Student: The target is a DJ-1/PfpI family protein from Mycoplasmopsis cynos.

Target sequence: MRKNLKSINIIKQLYEKMNKKLVAICDAPNVLSEHKIIQNEKFSSYPTDWSSEYRTSNWTTELISKSNNKLYTGNSPYSSAKLAFMVIIEVFGYDVALKTYQIFAGSPDAKEIVL

Starting binder: MPEPTVERLSEDEVVFRDGDLTVTRLRDDDGRVHPFFTLDDARSADREGYARAFLRFALRSAAAVFDASSREALFDLATEVARQ

Structure prediction before any mutation:
Amino acid sequence: MRKNLKSINIIKQLYEKMNKKLVAICDAPNVLSEHKIIQNEKFSSYPTDWSSEYRTSNWTTELISKSNNKLYTGNSPYSSAKLAFMVIIEVFGYDVALKTYQIFAGSPDAKEIVL
Amino acid sequence: MPEPTVERLSEDEVVFRDGDLTVTRLRDDDGRVHPFFTLDDARSADREGYARAFLRFALRSAAAVFDASSREALFDLATEVARQ
Repeated sequence: MRKNLKSINIIKQLYEKMNKKLVAICDAPNVLSEHKIIQNEKFSSYPTDWSSEYRTSNWTTELISKSNNKLYTGNSPYSSAKLAFMVIIEVFGYDVALKTYQIFAGSPDAKEIVL
Repeated sequence: MPEPTVERLSEDEVVFRDGDLTVTRLRDDDGRVHPFFTLDDARSADREGYARAFLRFALRSAAAVFDASSREALFDLATEVARQ
């Protein structure tokens, strides 16, 4: 693991100081836990061997976790679309999410999002 | 409307910014790319455009898990988007 990463410091500033929403999937949430960006928040991640010591009591096997209305994590590539639409709905609204879904799913007449 | 920016922080670290959206990418010693998305509540006039951009980044980030060419393509994507 590399130390003093500028990328991690940017994420800390955006998430902790500026209170922005943070989204990560697969192994990325484990990196957030390792660097203490995730401290007590419930999170989902891919159970990689290297991350076992960072997947503590707040880690879950759930496909998707939402915590504190600002941390959104998925445990796998399989979670990516469902996680993305959860965030789109909450940030941009259901009407925008539905239009995005209609294009994504090739369903121009869809009245609801089905993932 | 501010233009998107891409900044290379190091050999292994890139940050892309586009209004309310920030994507930060870290490549670790094993070559795995870790994307992190941060965004504000939707205040942009082009909410549909941001939603599509976010979905595109999420799906491409997920694909990078499967192979090295996908990992490198993801790392380059931020620079390509910034040019458009």

Tutor: Every structure and binding outcome here is predicted, not measured.

Student: Would the binder mutant E13→V, T38→V, R47→P bind less well than the starting design?

Tutor: Yes, less well, by prediction. V13 still touches target S7 but cannot make glutamate's hydrogen bonds to K6 and S7. V38 trades target L22 for K20, and P47 gives up a salt bridge to target D95 and a hydrogen bond to F92. The mutations' separate effects are unclear.

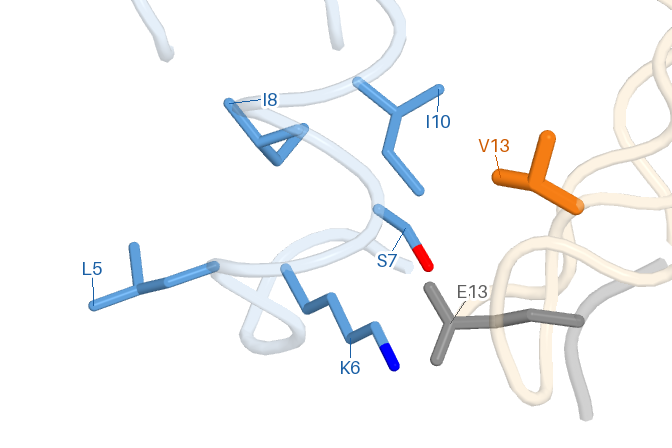
E13→V beside target K6 and S7, with the old side chain gray, the new one orange and target residues blue. The close-ups each come from a single predicted structure, whose polar contacts are dashed; the text follows the consensus of the predictions, so the two can differ.

Student: Does T24→I, D29→S, F36→M enhance binding?

Tutor: No, it greatly reduces predicted binding. On the binder's third strand, I24 trades target S7 for I10, while loop residue 29 stays peripheral. M36 keeps target I11, A28, V31 and L32, though a flexible chain may fill that hydrophobic pocket less well than a ring.

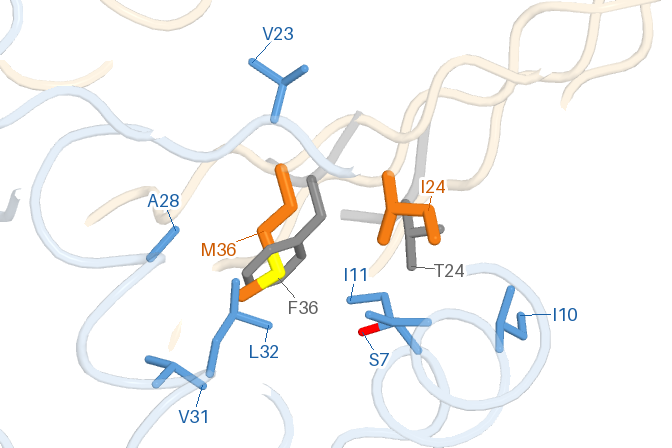
F36→M and T24→I among target S7, I10, I11, A28, V31 and L32.

Student: Is the T22→K, T24→S, A42→Y mutant a weaker or stronger partner?

Tutor: Much weaker, the prediction suggests. K22 still meets target L14, but S24, lacking threonine's methyl, lets go of target S7 and I11. In the binder's loop, Y42 rests against target V91 and F92 without alanine's backbone hydrogen bond to V91. Either loss could matter.

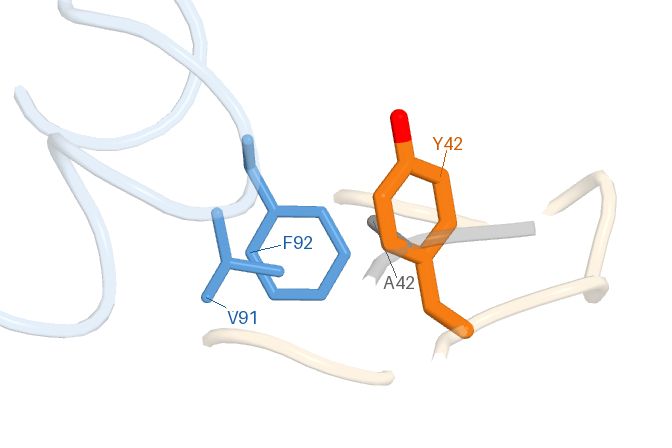
A42→Y beside target V91 and F92.

Student: Is D12→N, L39→K, D40→E worth synthesizing for tighter binding?

Tutor: No, it is expected to bind far worse. Binder loop positions 12 and 40 lose their salt bridges to target R2 and K20, position 39 loses its backbone pairing with target K21, and the binder shifts. Lysine probably suits the greasy patch at target V91 poorly.

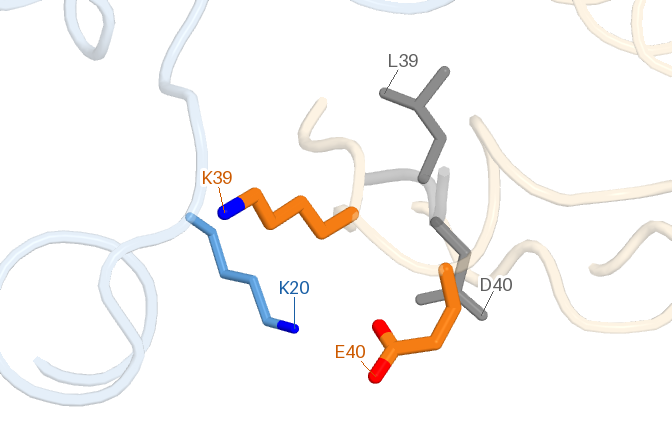
L39→K and D40→E near target K20, with the old binder laid onto the new pose.

Student: Does F36→E, A42→D, A62→R bind less or more avidly than the best design so far?

Tutor: Far less avidly, by prediction. The binder cannot be placed reliably, so its new contacts are unknown. All three original residues lay against nonpolar target surfaces, around I11, V91 and P77 respectively, where burying charges would probably be costly.

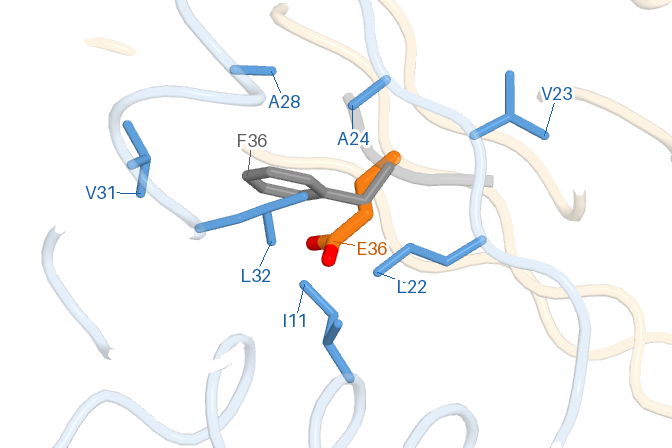
F36→E laid onto the earlier design's pose, near target I11, A28, V31 and L32.

Student: Is the T38→V, Y50→D mutant a stronger binder?

Tutor: No, it is modelled as weaker. On the binder's fourth strand, V38 leaves target L14 and L22 and only grazes K20. In the binder's helix, D50 still meets target F92, but a carboxylate is presumably a poorer partner for that ring than tyrosine.

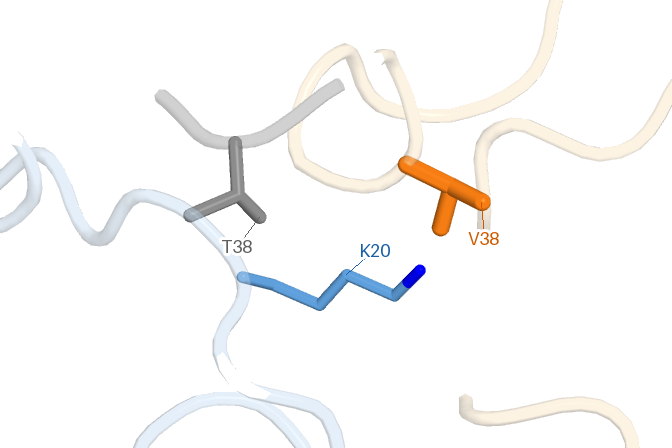
T38→V near target K20, with the old binder laid onto the new pose.

Student: Would T24→V, R47→P bind less well than the best design so far?

Tutor: No, it is predicted to bind better, and both mutations carry forward. V24 keeps target S7 and I11, replacing a hydroxyl with a methyl at similar size, which may suit I11. P47 retains target F92 and V96 without arginine's polar bonds, and proline may be comfortable near the helix's start. Neither can be credited alone.

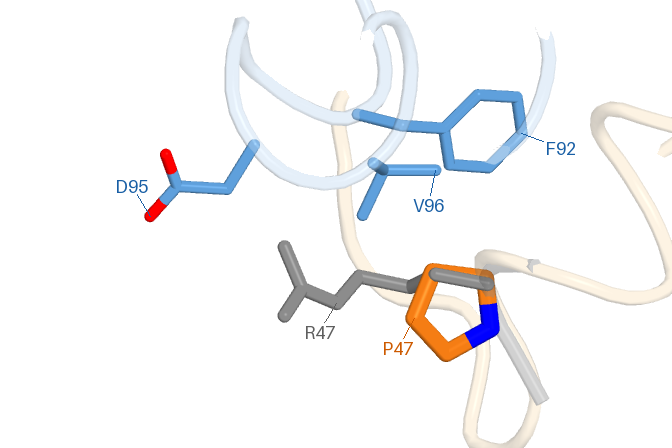
R47→P beside target F92, D95 and V96.

Student: Does R25→Y, A58→V, A63→L enhance binding?

Tutor: Yes, computed binding improves, making this the best design so far. Where the binder's A58 only brushed target S80 and A84, V58 sits against both, plausibly filling a gap between helices. Binder positions 25 and 63 have no lasting target contact before or after, though they could contribute through the fold.

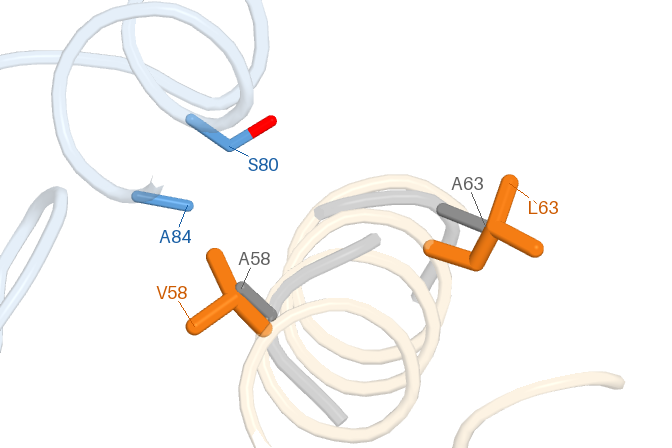
A58→V and A63→L, with target S80 and A84.

Student: Is R17→Q, R52→G a weaker or stronger partner?

Tutor: Apparently neither in the prediction, so it is not kept. The binder's R17 only skimmed target I10, and its R52 target T100 and I103. Their replacements lose those marginal contacts, which seem to matter little.

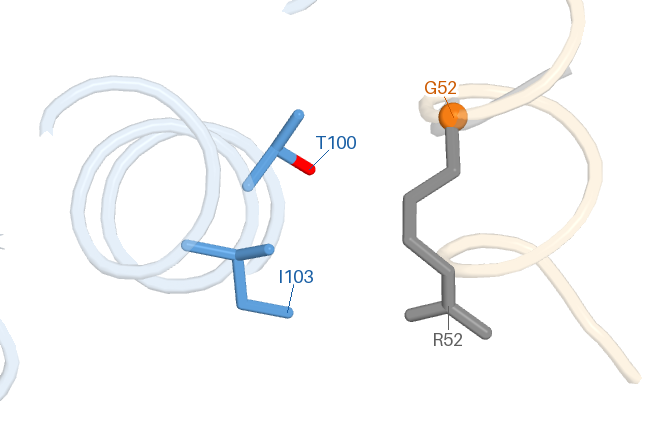
R52→G near target T100 and I103.

Student: Is E13→V, D29→E, V65→G worth making for tighter binding?

Tutor: No, it is expected to bind worse. V13 again forfeits the hydrogen bonds to target K6 and S7, and G65 has no side chain to reach target C26. E29 exchanges a salt bridge with target R2 for packing there and a hydrogen bond to K3's backbone, seemingly too little compensation.

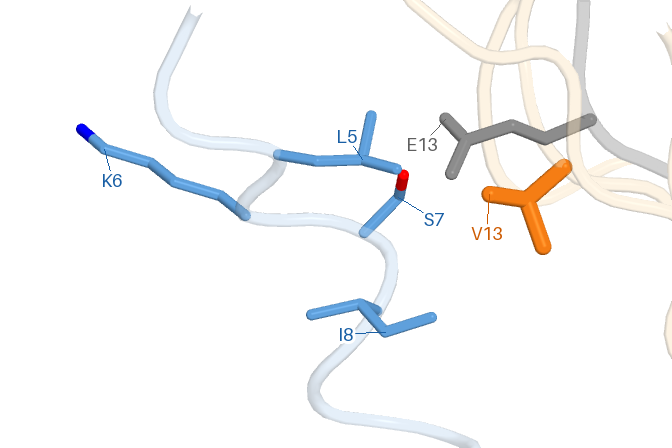
E13→V beside target L5, K6, S7 and I8.

Student: Does E13→Y, L26→Y, R32→K bind less or more avidly?

Tutor: Much less avidly, as modelled. Y13 bonds to target S7's backbone but loses glutamate's bonds to the S7 side chain and K6 backbone. Y26 leaves the target's hydrophobic L5 and I8 for N4 and S7, while position 32 still just grazes target D27. Bulky rings may fit poorly where this target helix begins.

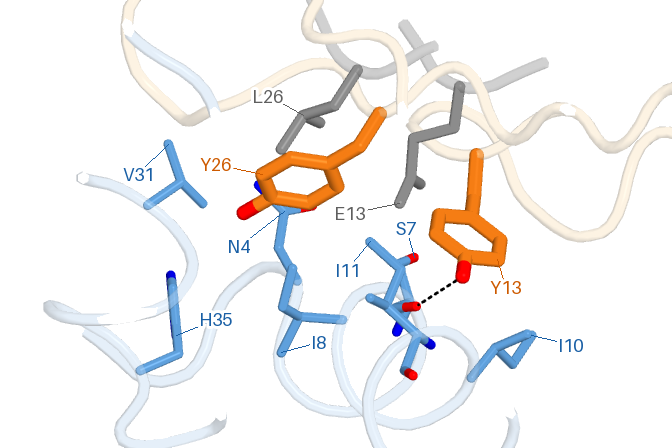
E13→Y and L26→Y near target N4, S7, I8, I10 and I11.

Student: Is the L26→F, L39→F, A62→R mutant a stronger binder?

Tutor: No, its predicted binding is far weaker. F26 swaps target I8 for V31, and R62 loses alanine's contact with target P77, perhaps being too long and charged to sit there. F39 keeps its pairing with target K21 and adds V91 to V87, so its contacts reveal no defect.

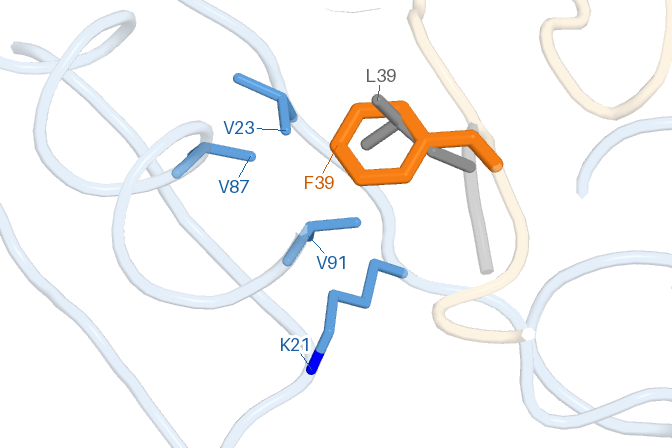
L39→F beside target K21, V23, V87 and V91.

Student: Would V24→A, L39→F, E48→Q bind less well than the best design so far?

Tutor: Yes, far less well, by prediction. The smaller A24 keeps target I11 but loses S7. Neutral Q48 gives up the salt bridge to target K99, though it gains a hydrogen bond to V96's backbone. F39 again adds target V91, so extra contact there guarantees nothing.

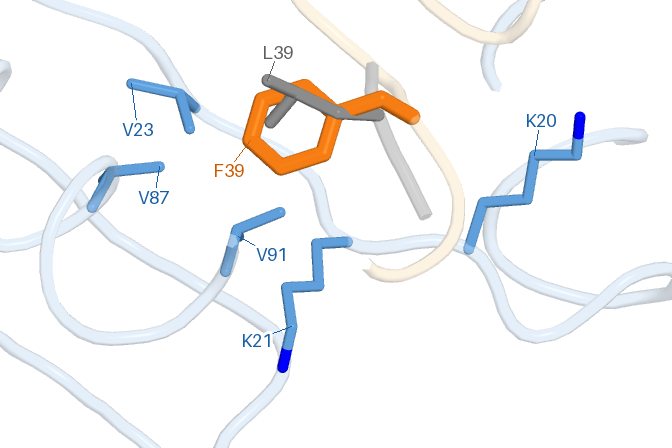
L39→F among target K20, K21, V23, V87 and V91.

Student: Does D28→E, L39→Q, P47→V enhance binding?

Tutor: No, it reduces computed binding. E28 gains a salt bridge to target R2, and V47 adds target F92. Q39 preserves the backbone pairing but moves from target V87 to V91. A polar amide on that hydrophobic surface may outweigh the gains.

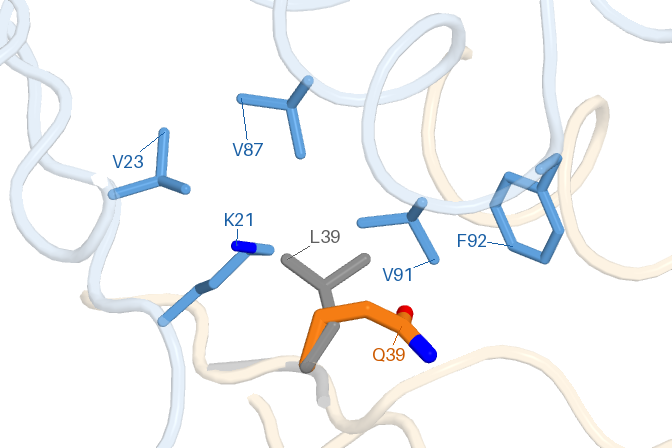
L39→Q beside target K21, V87 and V91.

Student: Is A51→V, F66→I a weaker or stronger partner?

Tutor: Neither, it appears from the prediction, and the best design so far stands. V51 keeps target I88 and F92 and adds T100, while I66 meets target P77 as phenylalanine did. Both helix positions seem to tolerate these nonpolar swaps.

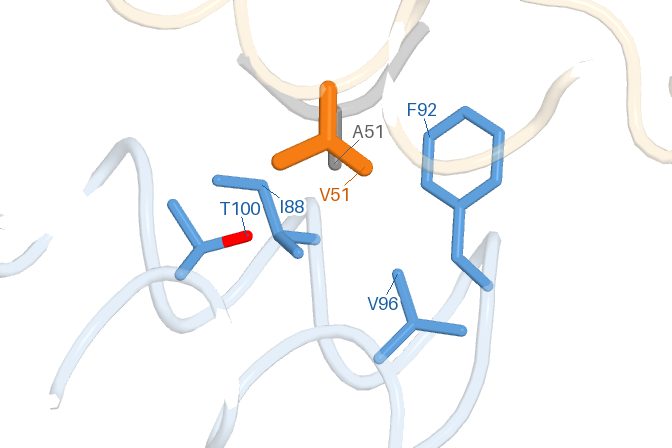
A51→V among target I88, F92, V96 and T100.

Student: Is H34→N, F36→E, D41→Q worth synthesizing for tighter binding?

Tutor: No, it is expected to bind much worse. N34 keeps target A28 but loses D27 and V31, and Q41 drops the salt bridge to target K21. E36 largely withdraws from phenylalanine's pocket, probably because its charge is hard to bury.

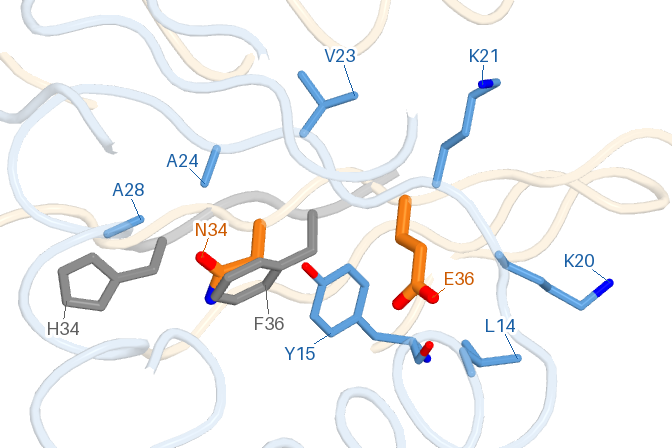
F36→E and H34→N near target V23, A24 and A28, with the old binder laid onto the new pose.

Student: Which design comes out best overall?

Tutor: The one carrying T24→V, R25→Y, R47→P, A58→V and A63→L, which is predicted to bind far better than the start, with a confidently modelled interface.

Final binder: MPEPTVERLSEDEVVFRDGDLTVVYLRDDDGRVHPFFTLDDARSADPEGYARAFLRFVLRSALAVFDASSREALFDLATEVARQ

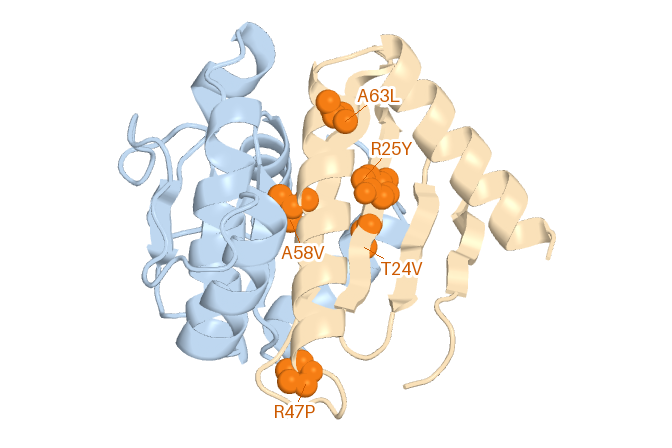
The final complex, with the target pale blue, the binder pale orange and changed side chains as orange spheres.

Student: What does this target want from a binder?

Tutor: The predictions favor a binder strand whose F37 and L39 pair with the backbone of target V23 and K21. Around it, they favor phenylalanine at binder position 36 for the hydrophobic pocket, leucine at 39 and 26, threonine at 38 and compact valine at 24. The binder's helix offers a largely nonpolar face, including Y50, F54, L55 and V58, with small A62 against target P77.

Acidic binder residues secure the edges: E13 hydrogen-bonds to target K6 and S7, while D40, D41 and E48 pair with target K20, K21 and K99.

The predictions disfavor removing those acids, putting charges at binder positions 36, 39, 50 or 62, and adding rings at 13, 26 or 39. Because the mutations come in groups, each single-position preference remains an inference.